The starting design is a nanobody modelled against a WH2 domain-containing protein from Agaricomycetes.

Target sequence: MPSKLAFLQALIIELGLYTSMPSLPNSLRAAKAVLKSQVFLNVRDYLAVRQQGVDALREVMHPSRSALMREIRGGKKAPRKTVKDRGLDVLLVTCYR

Starting nanobody: QVQLQESGGGLVQAGGSLRLSCAASEHAFGSYIGGWFRQAPGKEREFVAAINRSGTNTYYADSVKGRFTISRDNAKRTQYLQMSSLKPEDTAVYYCAAFGLFFDGGKIEPIFYWGQGTQVTVSS

Structure prediction before any mutation:
Amino acid sequence: MPSKLAFLQALIIELGLYTSMPSLPNSLRAAKAVLKSQVFLNVRDYLAVRQQGVDALREVMHPSRSALMREIRGGKKAPRKTVKDRGLDVLLVTCYR
Amino acid sequence: QVQLQESGGGLVQAGGSLRLSCAASEHAFGSYIGGWFRQAPGKEREFVAAINRSGTNTYYADSVKGRFTISRDNAKRTQYLQMSSLKPEDTAVYYCAAFGLFFDGGKIEPIFYWGQGTQVTVSS
Repeated sequence: MPSKLAFLQALIIELGLYTSMPSLPNSLRAAKAVLKSQVFLNVRDYLAVRQQGVDALREVMHPSRSALMREIRGGKKAPRKTVKDRGLDVLLVTCYR
Repeated sequence: QVQLQESGGGLVQAGGSLRLSCAASEHAFGSYIGGWFRQAPGKEREFVAAINRSGTNTYYADSVKGRFTISRDNAKRTQYLQMSSLKPEDTAVYYCAAFGLFFDGGKIEPIFYWGQGTQVTVSS
């Protein structure tokens, strides 16, 4: 059974992140920090494509937090209750609370 | 199902080099991320290196970056770990891995296949 750290490491690799950095994070805190700093994903898109795989998820990711926030301000946003305590909550940015 | 078998482990002096190989079954090896993990006595299994499915991107733990090189040959269903400048703290059982993530019903479900492990011992 993979540890929580191994899971986040696999997610970073699957999303194609951190290739310009000196190494893959080897602590849970560092792995979470990488995901939060580099993944900008509208919850509505996540919910729409989450069953289609990591490649579909990568296609709906934004290149920056600013790009994501422009989309959210344009009215594309998700119900705030859908994000809590999910395996992917570290990836999600919400405009609600 | 992916079955993995490591080879190339052994005893080596500090500063030496060793190349580990991992042969995969004929099924689907190129459909997974390749990886190497290691476990020293009394410690948890830790990440060492990974390589994406096509072999174009590599990832390393801080402790081995610059000394270890992961590669793969999908036509031969094989991946490799070239280890150089070995230190006693590299002593461990090294496990070949093939892995990926599925998105299933709102959850990510990891798939990890592991080899049996090969012992690497680095003497001072």

Residues are numbered sequentially along each chain, not by an antibody scheme. All structures here, and all gains and losses in binding, are computed rather than measured.

The binder lies along a target helix running through Ala6 to Glu14. Its CDR3 contributes Phe99, Leu101, Ile108, Pro110 and Phe112 to this largely nonpolar face, while Phe103 reaches the target's Gln51 and Gly53. Ile33 of CDR1 and Tyr59 of CDR2 rest on the target's Ile13, and Arg53 of CDR2 forms a salt bridge with its Glu14. Framework residues Phe47, Tyr60, Asp62 and Lys65 meet the target loop from Pro22 to Leu24.

## Step 1: position 59

The first mutation puts arginine in place of Tyr59, which packs on the target's Ile13 and Leu24. If it is made, binding is likely to be much poorer. No reliable pose emerges, probably because a charged side chain suits these hydrophobic neighbours badly.

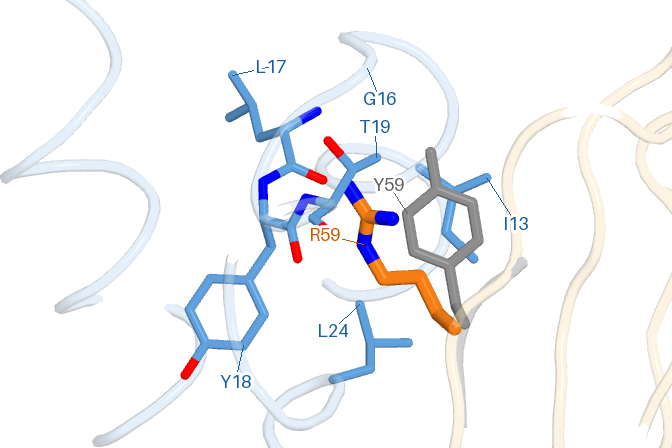
Arginine (orange) in place of Tyr59 (gray), overlaid on the earlier pose near target residues (blue) including Ile13 and Leu24. The close-ups each come from a single predicted structure, whose polar contacts are dashed; the text counts only contacts that most of the models share.

## Step 2: position 101

The binder takes lysine in place of Leu101, which lies against the target's Phe7, Ala10, Leu11 and Glu14 and hydrogen-bonds to Glu14 through its backbone. In the prediction, the variant underperforms the running best. Its placement is uncertain; burying a charge here presumably costs more than nearby Glu14 can repay.

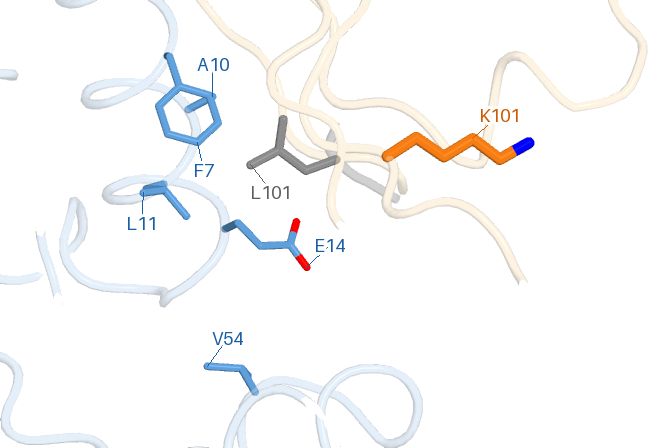
Lysine in place of Leu101, near the target's Phe7, Ala10, Leu11 and Glu14.

## Step 3: positions 53 and 108

Tyrosine in place of Arg53, the partner of the target's Glu14, accompanies tryptophan in place of Ile108, which touches the target's Phe7 and Leu88. Carrying both, the binder is predicted to be severely impaired relative to the running best. No dependable complex results. The lost salt bridge, the bulky indole or both could be responsible.

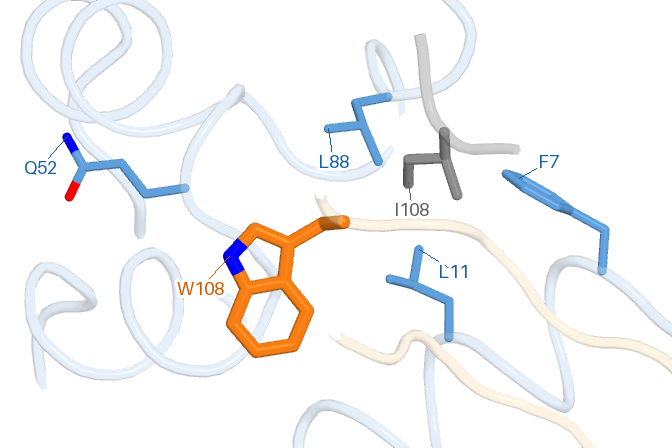
Tryptophan in place of Ile108, overlaid on the earlier pose near the target's Phe7, Leu11 and Leu88.

## Step 4: position 103

This step tests tyrosine in place of Phe103, whose ring rests on the target's Gln51 and Gly53. The mutation is predicted to be detrimental to binding. The pose becomes doubtful, perhaps because the added hydroxyl lacks room or a hydrogen-bonding partner.

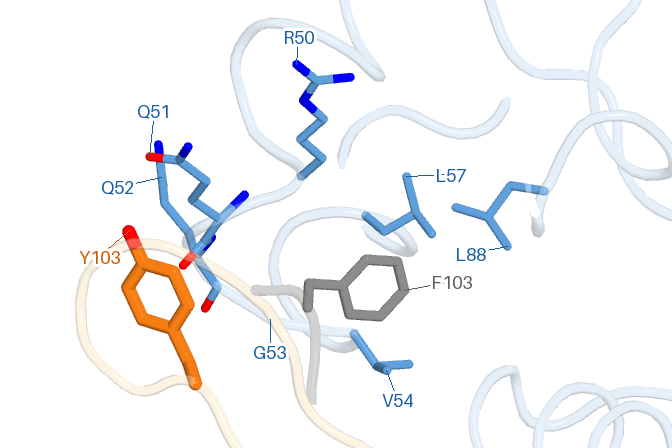
Tyrosine in place of Phe103, overlaid on the earlier pose near the target's Arg50, Gln51 and Gly53.

## Step 5: positions 59 and 99

Valine in place of Tyr59 comes with glutamine in place of Phe99. Both original rings contact the target's Ile13, with Tyr59 also reaching Leu24 and Phe99 Ala10. If both mutations are made, binding is likely to be far weaker. No convincing pose remains, and the pair plausibly removes too much nonpolar cover from Ile13.

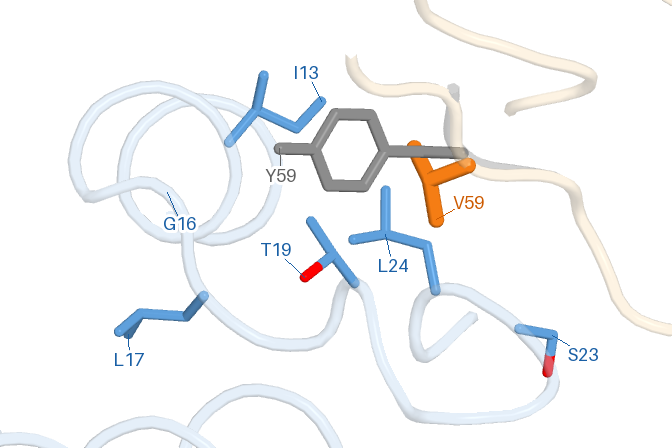
Valine in place of Tyr59, overlaid on the earlier pose near the target's Ile13 and Leu24.

## Step 6: positions 57 and 99

Phenylalanine in place of Asn57, a CDR2 residue without steady target contact, joins valine in place of Phe99, which covers the target's Ala10 and Ile13. The modelled variant falls far short of the running best and cannot be placed with confidence. Valine may be too short to reach the helix, though the new ring at 57 could also interfere.

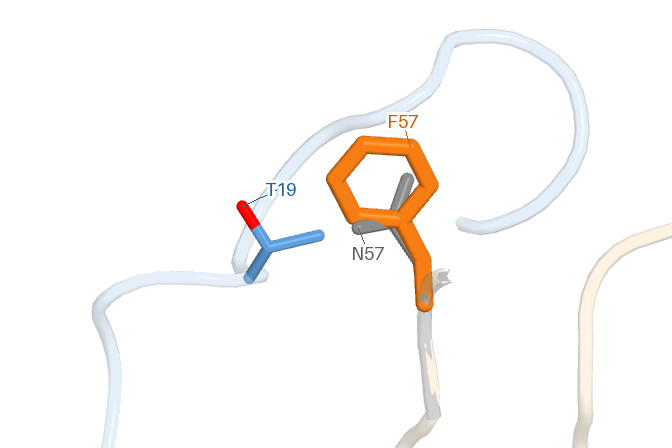
Phenylalanine in place of Asn57, overlaid on the earlier pose near the target's Thr19.

## Step 7: positions 33 and 112

The binder receives threonine in place of Ile33, which touches the target's Ile13 and Glu14, and isoleucine in place of Phe112, which touches its Pro2 and Ala6. Carrying these, it is computed to be greatly impaired in binding. The pose is unresolved. Both mutations shrink nonpolar side chains, which may loosen the hold at either end of the helix.

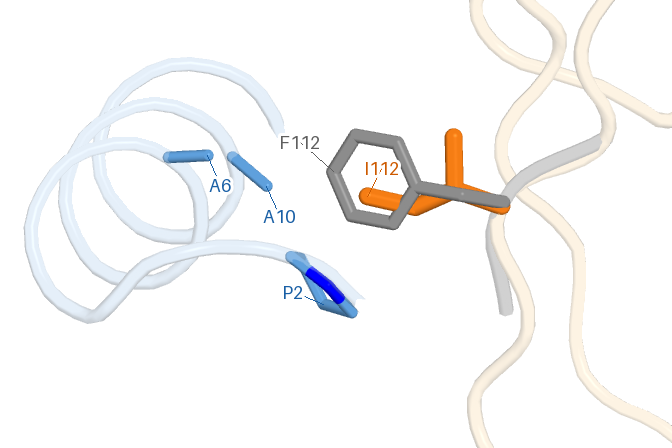
Isoleucine in place of Phe112, overlaid on the earlier pose near the target's Pro2, Ala6 and Ala10.

## Step 8: position 110

Here the mutation is alanine in place of Pro110, which sits against the target's Pro2 and Phe7. It is predicted to benefit binding, and the variant becomes the running best. Alanine touches the same residues, so the contacts do not explain the gain. Removing proline's backbone constraint may let CDR3 settle more comfortably.

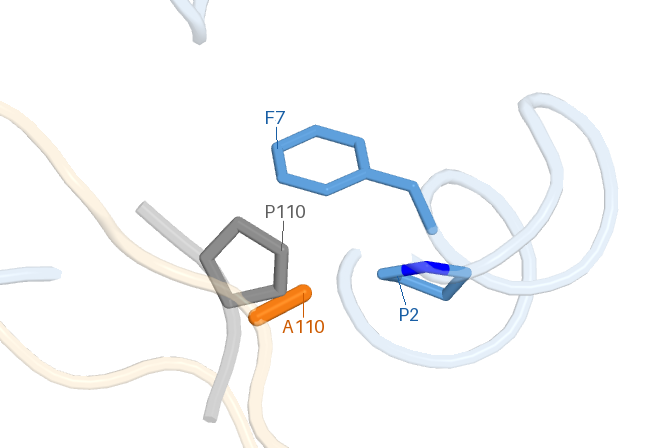
Alanine in place of Pro110, beside the target's Pro2 and Phe7.

## Step 9: positions 53 and 101

Asparagine in place of Arg53 is paired with arginine in place of Leu101. Both old residues engage the target's Glu14, and the leucine lies among its Phe7, Ala10, Leu11 and now Val54. If these mutations are made, binding is likely to be much worse. No trustworthy pose is found; the broken salt bridge and the charge in a nonpolar site are both plausible causes.

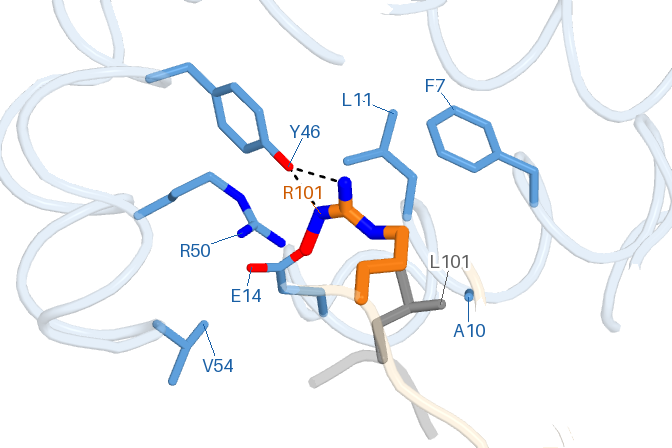
Arginine in place of Leu101, near the target's Phe7, Leu11, Glu14 and Val54.

## Step 10: positions 101 and 107

Arginine in place of Leu101, at the same nonpolar site, now comes with glutamine in place of Lys107, a CDR3 residue that only grazes the target's Arg86. The variant is predicted to underperform the running best by a wide margin, and it has no settled pose. Given the lysine result in step 2, the charge at 101 is the likelier cause, although it is not isolated.

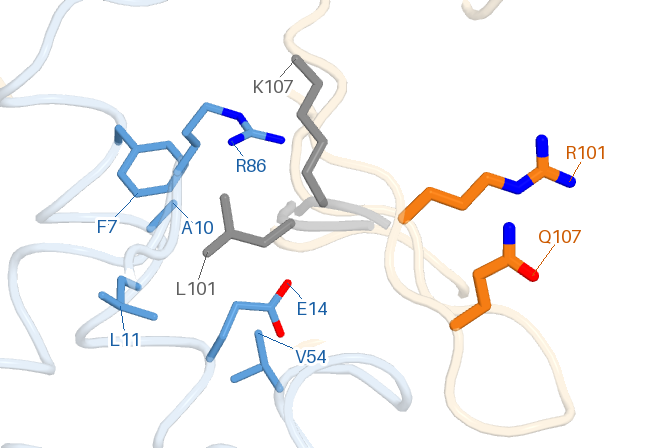
Arginine in place of Leu101 and glutamine in place of Lys107, overlaid on the earlier pose near the target's Leu11, Glu14 and Arg86.

## Step 11: position 103

Tyrosine in place of Phe103 is tested on the Ala110 background, where the ring contacts the target's Gln51. Carrying it, the binder is expected to be strongly impaired relative to the running best. The pose is again unreliable, reinforcing the inference that a hydroxyl fits poorly here.

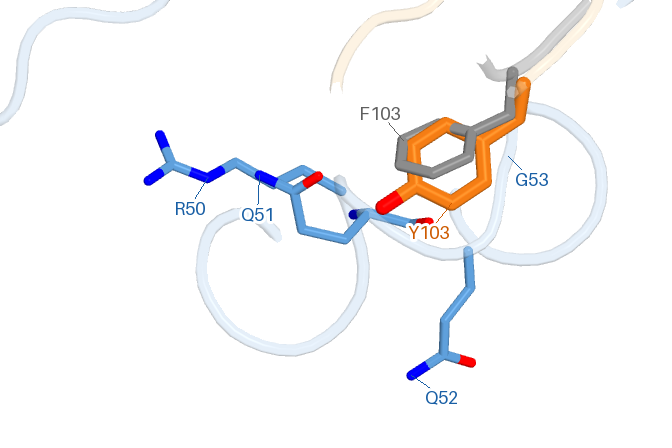
Tyrosine in place of Phe103, overlaid on the earlier pose near the target's Arg50, Gln51 and Gly53.

## Step 12: positions 59 and 101

This step combines isoleucine in place of Tyr59, currently against the target's Ile13, Tyr18 and Leu24, with valine in place of Leu101, which spans its Phe7, Ala10, Leu11, Glu14 and Val54. The pair is predicted to be beneficial, and both mutations enter the running best.

Ile59 keeps the tyrosine's partners and adds the target's Ser23. Val101 gives up Phe7 but retains the rest, including the backbone hydrogen bond. Elsewhere, the binder's Asn57 gains the target's Tyr18, and Phe112 gains Ala10. Smaller side chains that remain hydrophobic may allow a closer approach, but neither mutation can be credited alone.

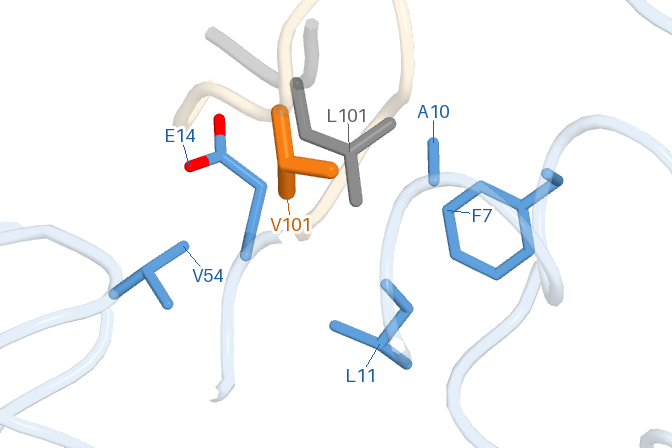
Valine in place of Leu101, near the target's Ala10, Leu11, Glu14 and Val54.

## Step 13: positions 103 and 112

Leucine in place of Phe103, now nestled among the target's Arg50, Gln51, Gly53, Val54 and Leu57, accompanies tryptophan in place of Phe112, which covers its Pro2, Ala6 and Ala10. If both are made, binding is likely to be far poorer. Leu103 only brushes Arg50 and Val54, whereas Trp112 keeps its partners and the binder's Asp62 regains a hydrogen bond to the target's Ser23. Lost packing at 103 is the more visible explanation, though tryptophan may contribute.

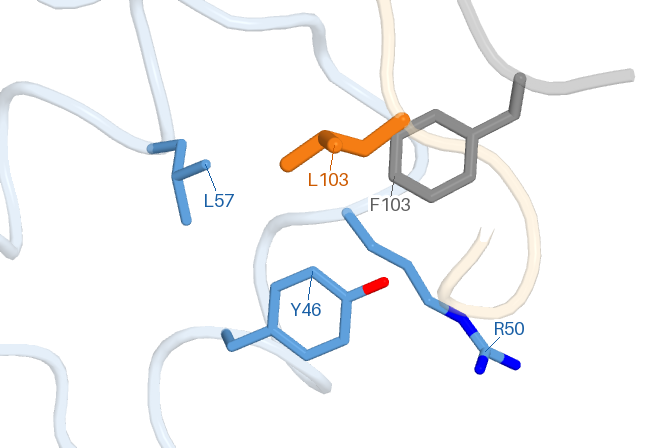
Leucine in place of Phe103, with the old binder overlaid on the new pose, near the target's Tyr46, Arg50 and Leu57.

## Step 14: position 112

The binder takes serine in place of Phe112, the ring over the target's Pro2, Ala6 and Ala10. In the prediction, it trails far behind the running best. No firm pose survives, probably because a small polar side chain leaves this nonpolar patch uncovered.

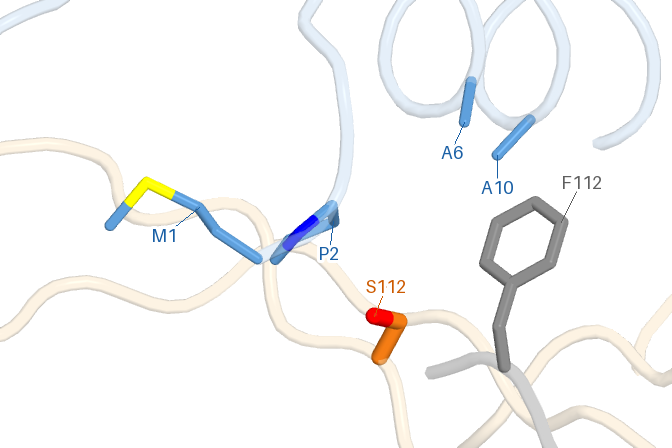
Serine in place of Phe112, near the target's Pro2, Ala6 and Ala10.

## Step 15: position 108

This mutation puts phenylalanine in place of Ile108, which now touches the target's Phe7 and Leu11. Carrying it, the binder is predicted to be improved, and it becomes the running best. The ring occupies a different site, formed by the target's Tyr46, Arg50, Gly53, Val54 and Leu57, while Val101 loses Val54 and Phe103 loses Gly53. Filling this site seems to outweigh those losses. The larger tryptophan of step 3 came with a second mutation, so any size limit remains unknown.

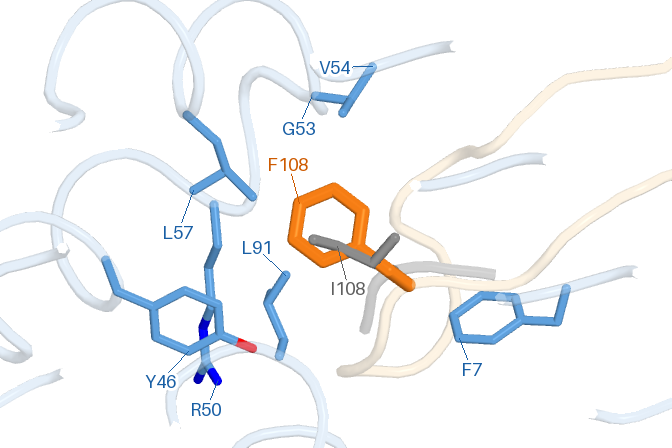
Phenylalanine in place of Ile108, near the target's Tyr46, Arg50, Val54 and Leu57.

## Step 16: position 110

Proline in place of Ala110, which contacts the target's Phe7, restores the starting residue. The mutation is predicted to be highly detrimental to binding. The pose is no longer secure, consistent with proline restricting the conformation that CDR3 needs.

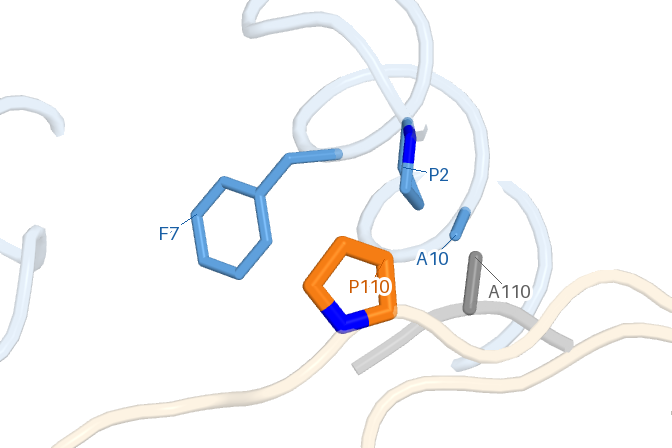
Proline in place of Ala110, near the target's Pro2, Phe7 and Ala10.

## The resulting design

The best design overall comes from step 15 and carries Ile59, Val101, Phe108 and Ala110. It has a confidently modelled interface and is predicted to bind far better than the start.

Final nanobody: QVQLQESGGGLVQAGGSLRLSCAASEHAFGSYIGGWFRQAPGKEREFVAAINRSGTNTIYADSVKGRFTISRDNAKRTQYLQMSSLKPEDTAVYYCAAFGVFFDGGKFEAIFYWGQGTQVTVSS

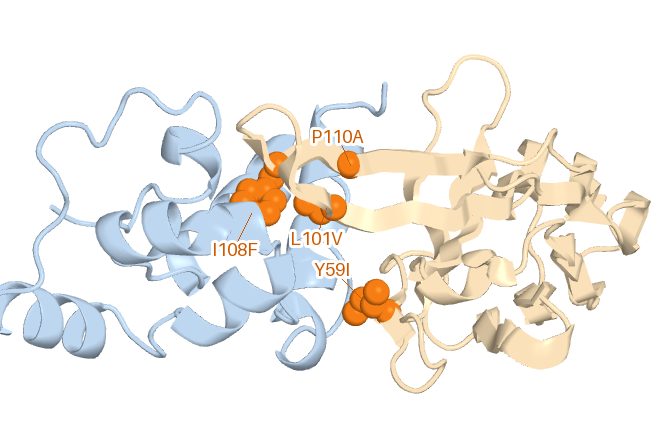
The final complex, with the target pale blue, the binder pale orange and the mutated side chains as orange spheres.

The predictions favor a binder that covers the target's helix from Ala6 to Glu14 with nonpolar side chains: phenylalanine at 112, a compact aliphatic residue at 101, and isoleucine at 59 bridging Ile13 and Leu24. They also favor phenylalanine at 108 against Tyr46, Val54 and Leu57, phenylalanine at 103 beside Arg50 and Gln51, and alanine at 110. Ile33, Phe99 and the Arg53 salt bridge to the target's Glu14 seem worth keeping, though they are only ever changed in pairs of mutations. The framework hydrogen bonds to the target's Pro22 and Leu24 persist but are untested. The predictions disfavor positive charge at 59 or 101, a hydroxyl on the ring at 103, a small polar residue at 112, and proline at 110.